# Mutating a minibinder against a bacterial nuclear transport factor 2 family protein

The target is a bacterial nuclear transport factor 2 family protein.

Target sequence: MQDAIAELEERLRQAMLASDVAALDELIADDLVFTLPTGALANKQMDLDAHRSGSEKLTAVKFLERQVQIYDKVAIVTVKTELAGTYEGENLTGTYRYTRVWAQPQGRWQIVAGHVSRVL

Starting binder: SGKMLNRREAIDEMFRYGAELSERIKKKYGLDLTKKEDRKIFRKYFRKDFEKWVEENKHRFPKEVLEKIPEEVISQFTVGLGVL

The two are predicted to dock like this:
């Protein structure tokens, strides 16, 4: 089960880097709620649109210090992430820590919630 | 007071001011940050006002904080990020 989540997390990493909207669409639950570094809430449509339009362009995604905790049909992932790239023309390069919640709303593992903060 | 803050205190003060400044700018200009044009306006005023405040208060902060943390605060409040 931890191996399954780790494989999905690697698929997510590759999808983020490639702006692979089809893969992101599979991995993200339709009712996703995500908290951005600004404190703003985002949803699935916003993420797919950012990748589809090119307003988010990542040139590096490196996962460090990944931890997976399984609670029945829910997995909580924390992962330190080195990102490089741009968002709406602004440089987003830096170190971040994600918390992602994986669950099975449609009988398969999908990301249902998360939060990302900058690491100083 | 005129006392220099230690590293933790200085970082906390800079992020606290950034949060207060963020709310103040949004209210002053009636900005809706779900709109791209409003995010553009917000970024401009936030950077300008935050950098001015840091310059006016630099005597309160250790050199190592001044060299790095202001850009981290600006990034925290002005740069969006894809959800995942």

All structures and outcomes here are computed, with binding changes judged by a prediction model's score for the interface rather than by experiment.

## Leu84 to Phe

With the binder's C-terminal Leu84 changed to Phe, the modelled interaction gets stronger. Leucine lies against the target's Leu12, Ile28, Phe34, Arg100 and Ile111. The pose now shifts: phenylalanine keeps Phe34, meets Leu36, Ala42, Met46 and Asp47, and hydrogen-bonds through its backbone to Tyr98. The ring probably suits this largely hydrophobic patch, and the candidate becomes the running best.

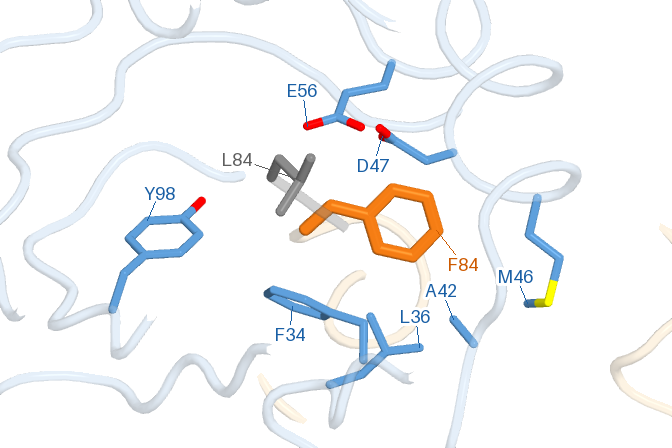
Leu84 to Phe near the target's Phe34, Met46 and Tyr98, with the old side chain gray, the new one orange and target residues blue. Each close-up shows one of several predicted models, with close polar atoms joined by dashes; the text goes by what most predictions agree on, which may be fewer bonds.

## Val79 to Phe and Val83 to Phe

Changing the binder's Val79 and Val83 to Phe has a strongly negative predicted effect. In the running best, Val79 touches the target's Tyr87, Glu90 and Leu92, and Val83 touches Pro37, Tyr96 and Val116. The candidate cannot be placed reliably. Crowding is plausible, but either ring could be responsible.

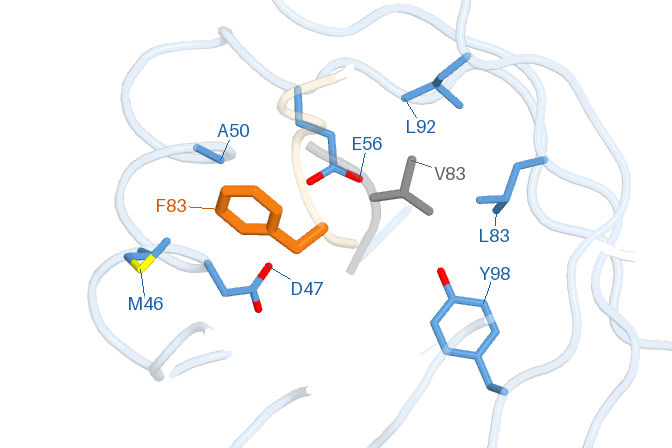
Val83 to Phe, overlaid on the earlier pose, near the target's Met46, Glu56 and Tyr98.

## Ile69 to Lys

Ile69 to Lys, in the binder's third helix, is inferior by the score. Isoleucine only grazes the target's Leu120, and lysine finds no lasting partner. The nearby salt bridge from binder Glu72 to target Arg118 also disappears, so the cost may be indirect.

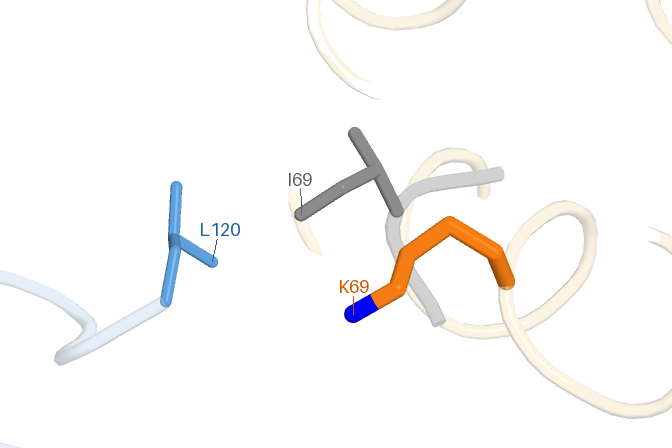
Ile69 to Lys beside the target's Leu120.

## Arg43 to Lys and Phe84 to Leu

When binder Arg43 becomes Lys and Phe84 reverts to Leu, the modelled interaction gets much weaker. Arg43, in the second helix, normally forms a salt bridge with the target's Glu88 and rests against Glu90. This candidate shortens that side chain and removes the terminal ring. No dependable pose emerges, and the two effects cannot be separated.

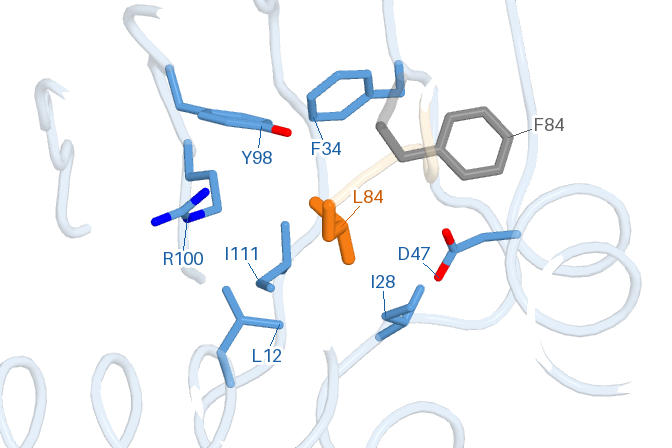
Phe84 to Leu among the target's Leu12, Ile28, Phe34 and Tyr98.

## Lys68 to Val

The predicted effect of Lys68 to Val, in the binder's third helix, is negative. Neither residue consistently reaches the target, so direct contacts do not explain it. Farther along, binder Val79 loses target Tyr87, and binder Val83 loses Pro37 and Tyr96.

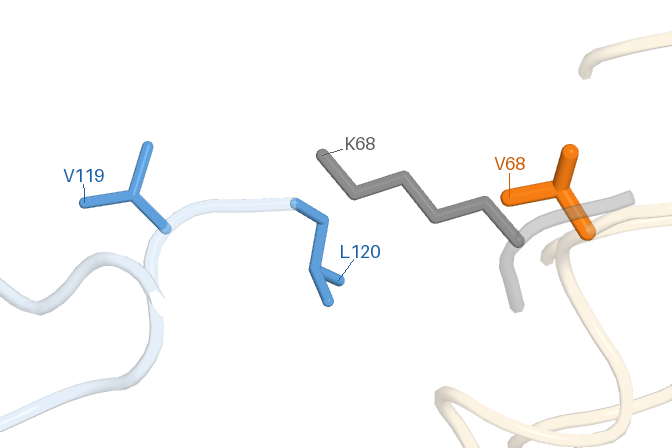
Lys68 to Val, with the target's Val119 and Leu120.

## Val79 to Leu

Leucine in place of the binder's Val79 weakens the modelled interaction. It keeps the target's Leu92 but gives up Tyr87 and Glu90. A compact side chain that branches near the backbone seems to fit this loop position better.

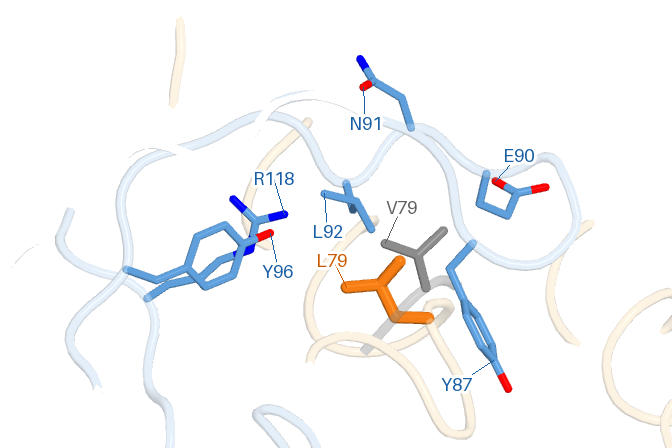
Val79 to Leu near the target's Tyr87, Glu90 and Leu92.

## Lys28 to Glu and Val79 to Thr

The candidate combining binder Lys28 to Glu with Val79 to Thr is far superior by the score. Position 28, in the first helix, stays off the target with either residue. Thr79 keeps valine's partners, the target's Tyr87, Glu90 and Leu92, while binder Thr78 gains Glu90 and binder Leu81 gains Tyr87.

Threonine offers valine's shape with a hydroxyl, which may suit this partly polar site, but the charge reversal at 28 could also matter. Both mutations enter the running best.

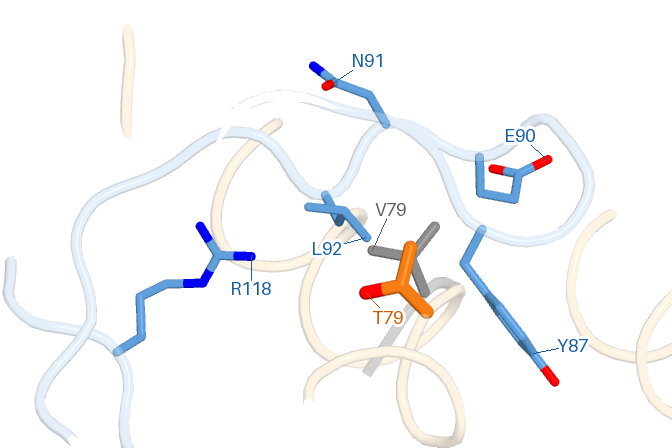
Val79 to Thr near the target's Tyr87, Glu90 and Leu92.

## Gln76 to Ile

Gln76 to Ile, in the binder's third helix, has a negative predicted effect. Contact moves from the target's Pro37 to Arg118, and the binder's Phe77, Thr78 and Leu81 lose Thr38, Glu90 and Tyr87, respectively. Replacing a flexible polar side chain may unsettle this whole stretch.

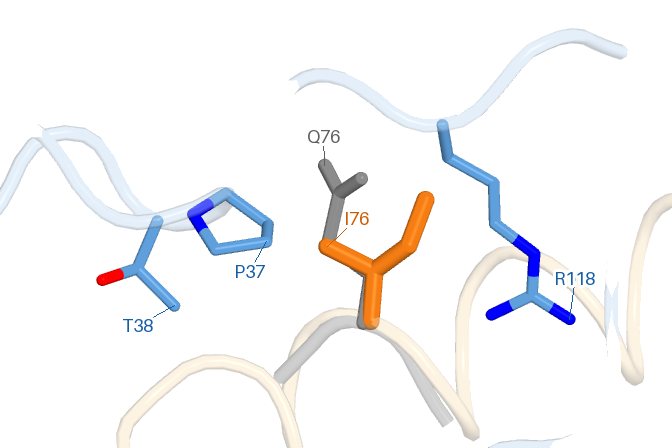
Gln76 to Ile near the target's Pro37, Thr38 and Arg118.

## Leu81 to Met and Val83 to Leu

Mutating binder Leu81 to Met and Val83 to Leu makes the modelled interaction far weaker. Leu81 had nestled against the target's Leu36, Met46 and Tyr87, and Val83 against Pro37, Leu92, Tyr96 and Val116. The candidate's placement is now uncertain. Both replacements are hydrophobic, which suggests that shape matters at one or both positions.

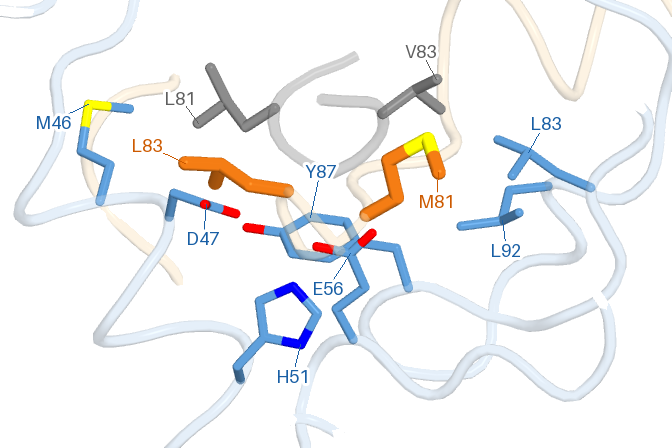
Leu81 to Met and Val83 to Leu, overlaid on the earlier pose, near the target's Met46, Tyr87 and Leu92.

## Thr78 to Val

For Thr78 to Val, at the end of the binder's third helix, the predicted effect is strongly negative. Valine still touches the target's Glu90 but cannot make threonine's hydrogen bond to it. With size nearly unchanged, the missing hydroxyl is the likely cause, and a new salt bridge from binder Arg47 to Glu90 does not compensate.

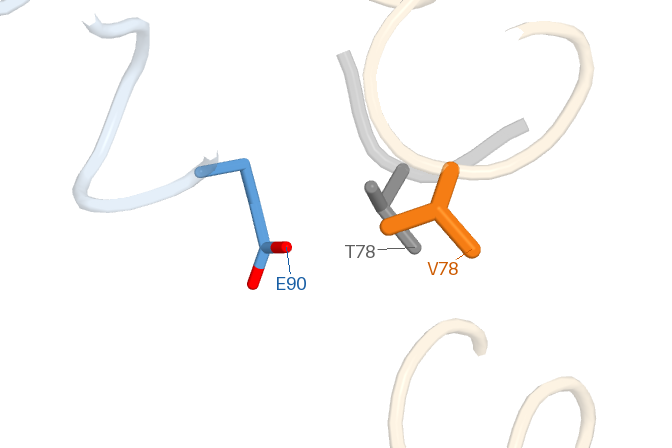
Thr78 to Val beside the target's Glu90.

## Arg43 to Pro

Proline in place of binder Arg43 is far inferior by the score. Contact with the target's Glu90 survives, but the salt bridge to Glu88 is gone. Proline may also distort the second helix.

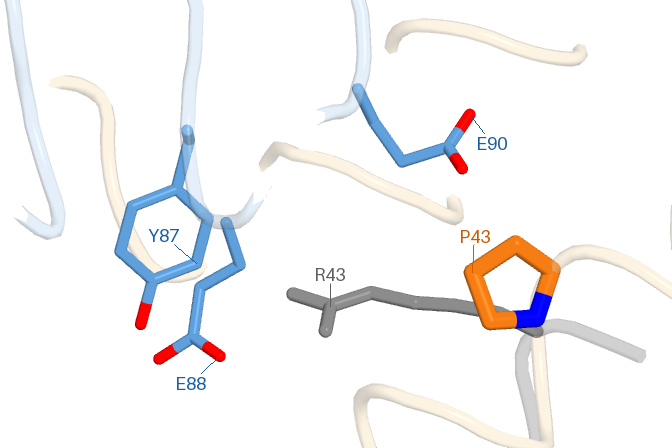
Arg43 to Pro near the target's Tyr87, Glu88 and Glu90.

## Arg43 to His

With histidine at binder position 43, the modelled interaction gets weaker. It too retains the target's Glu90 and loses Glu88. Shorter and usually uncharged, histidine apparently cannot stand in for arginine at this acidic loop.

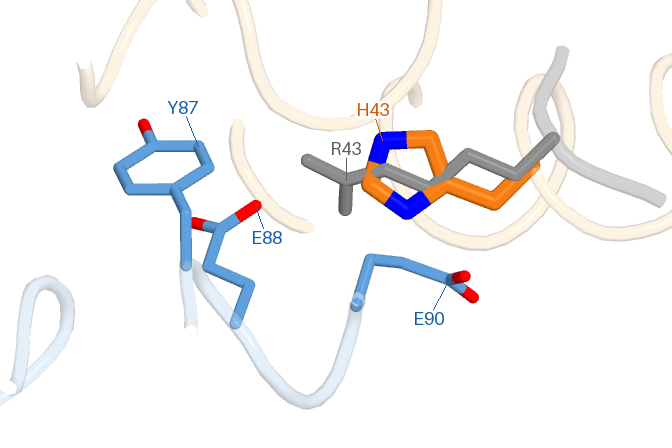
Arg43 to His near the target's Tyr87, Glu88 and Glu90.

## Phe77 to Trp

Phe77 to Trp, in the binder's third helix, has a positive predicted effect. Both rings rest on the target's Thr38, and binder Phe15 now reaches target Arg118. The broader indole may cover Thr38 better, though the contacts do not settle this. The running best now includes Trp77.

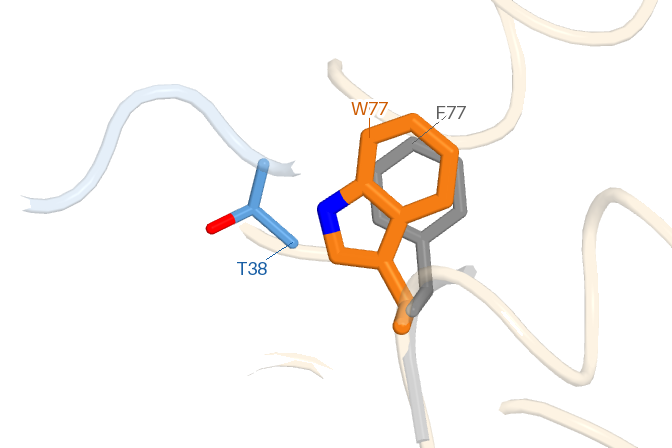
Phe77 to Trp beside the target's Thr38.

## Glu72 to Tyr

The modelled interaction gets much weaker when binder Glu72 becomes Tyr. Glutamate holds the target's Arg118 through a salt bridge and a backbone hydrogen bond, and touches Leu120. Tyrosine touches both residues but makes neither bond, which suggests the charge pairing matters. Binder Phe84 also loses target Leu36 and Met46.

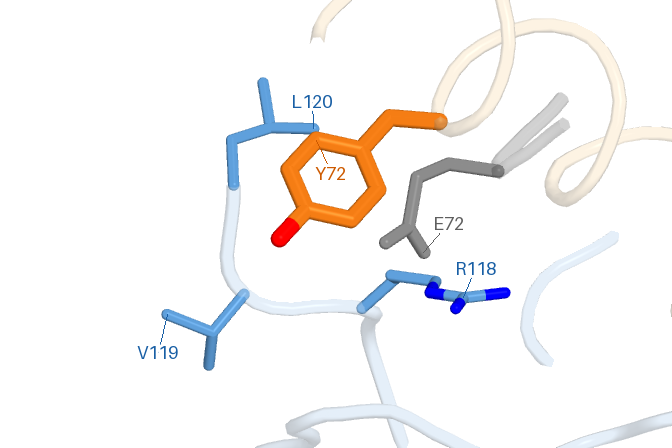
Glu72 to Tyr near the target's Arg118, Val119 and Leu120.

## Arg43 to Thr

Threonine at binder position 43 is inferior by the score. The target's Glu90 stays in contact, but the Glu88 salt bridge again goes, as do binder Glu72's bonds to target Arg118. Binder Arg39 and Arg47 gain contacts with the acidic loop without making up the loss.

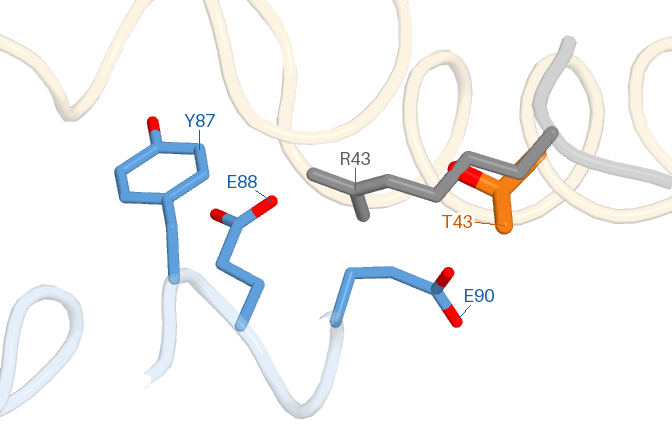
Arg43 to Thr near the target's Tyr87, Glu88 and Glu90.

## Gly80 to Val

Changing Gly80 to Val in the binder's tail gives a negative predicted effect. Glycine skims the target's Leu36, Pro37 and Thr38, while valine only brushes Leu36 and Tyr87. Binder Val83 loses target Pro37 and Leu92, and binder Phe84 picks up Leu12 and Ile28. The tail may need glycine's flexibility to seat properly.

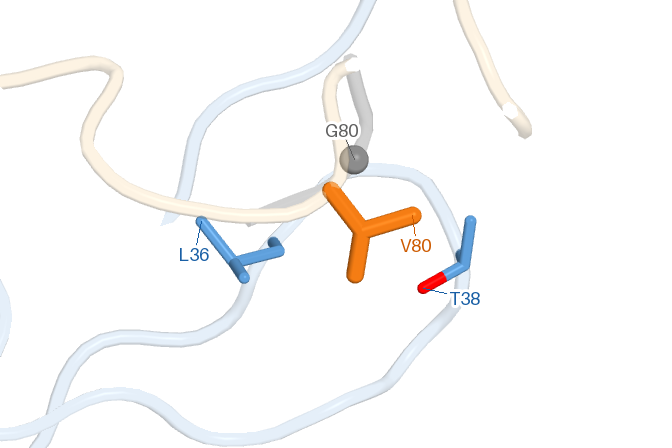
Gly80 to Val near the target's Leu36 and Thr38.

## Gln76 to Phe

Binder Gln76 to Phe is much inferior by the score. Glutamine here spans the target's Pro37 and Arg118, whereas phenylalanine lies on Pro37 and Thr38. Arg118 also loses binder Phe15 and the backbone hydrogen bond from binder Glu72. Together with the isoleucine result, this suggests that hydrophobic replacements fit poorly here.

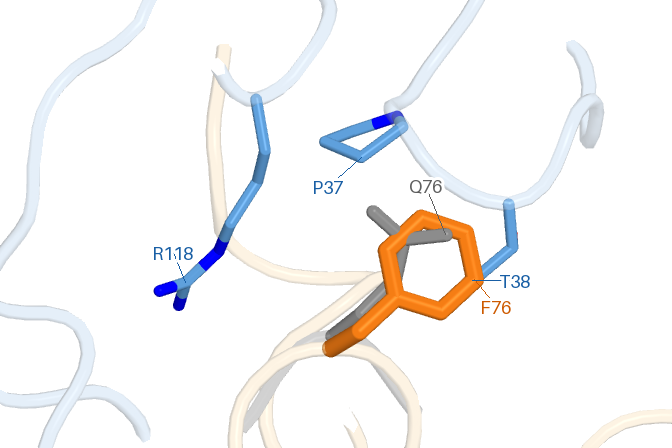
Gln76 to Phe near the target's Pro37, Thr38 and Arg118.

## What the predictions favor

The overall best carries Lys28 to Glu, Phe77 to Trp, Val79 to Thr and Leu84 to Phe. It is far superior to the start by the score, and its interface is predicted with confidence.

Final binder: SGKMLNRREAIDEMFRYGAELSERIKKEYGLDLTKKEDRKIFRKYFRKDFEKWVEENKHRFPKEVLEKIPEEVISQWTTGLGVF

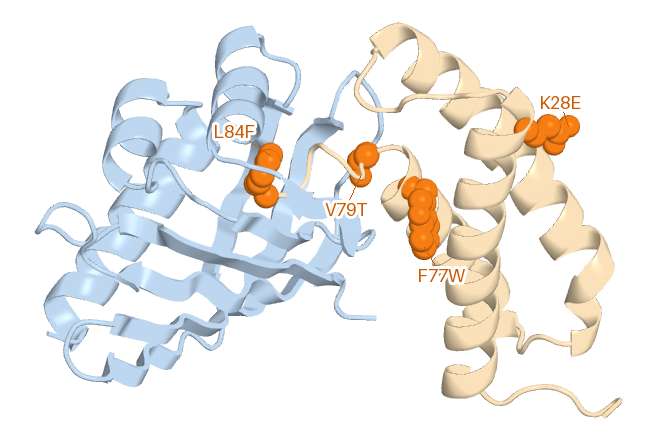
The final complex, with the target pale blue, the binder pale orange and side chains that differ from the start as orange spheres.

The predictions favor a hydrophobic binder tail with closely fitting side chains. Phe84 sits against the target's Phe34, Leu36, Ala42 and Met46, Val83 against Pro37, Leu92, Tyr96 and Val116, and Leu81 against Tyr87. Ahead of them, the binder does best with glycine at 80, a compact branched residue at 79 and tryptophan at 77, over target Thr38.

Around the tail, the model prefers complementary polar groups: binder Arg43 for target Glu88, Thr78 for Glu90, and Glu72 and Gln76 for Arg118. The changes to avoid are removing those charges or the Thr78 hydroxyl, making position 76 hydrophobic, and adding bulk at 79 or 80. Enlarging Val83 also looks risky, though it is only tested alongside other mutations. Even binder positions 68 and 69, with little or no target contact, lose predicted binding with the replacements tried.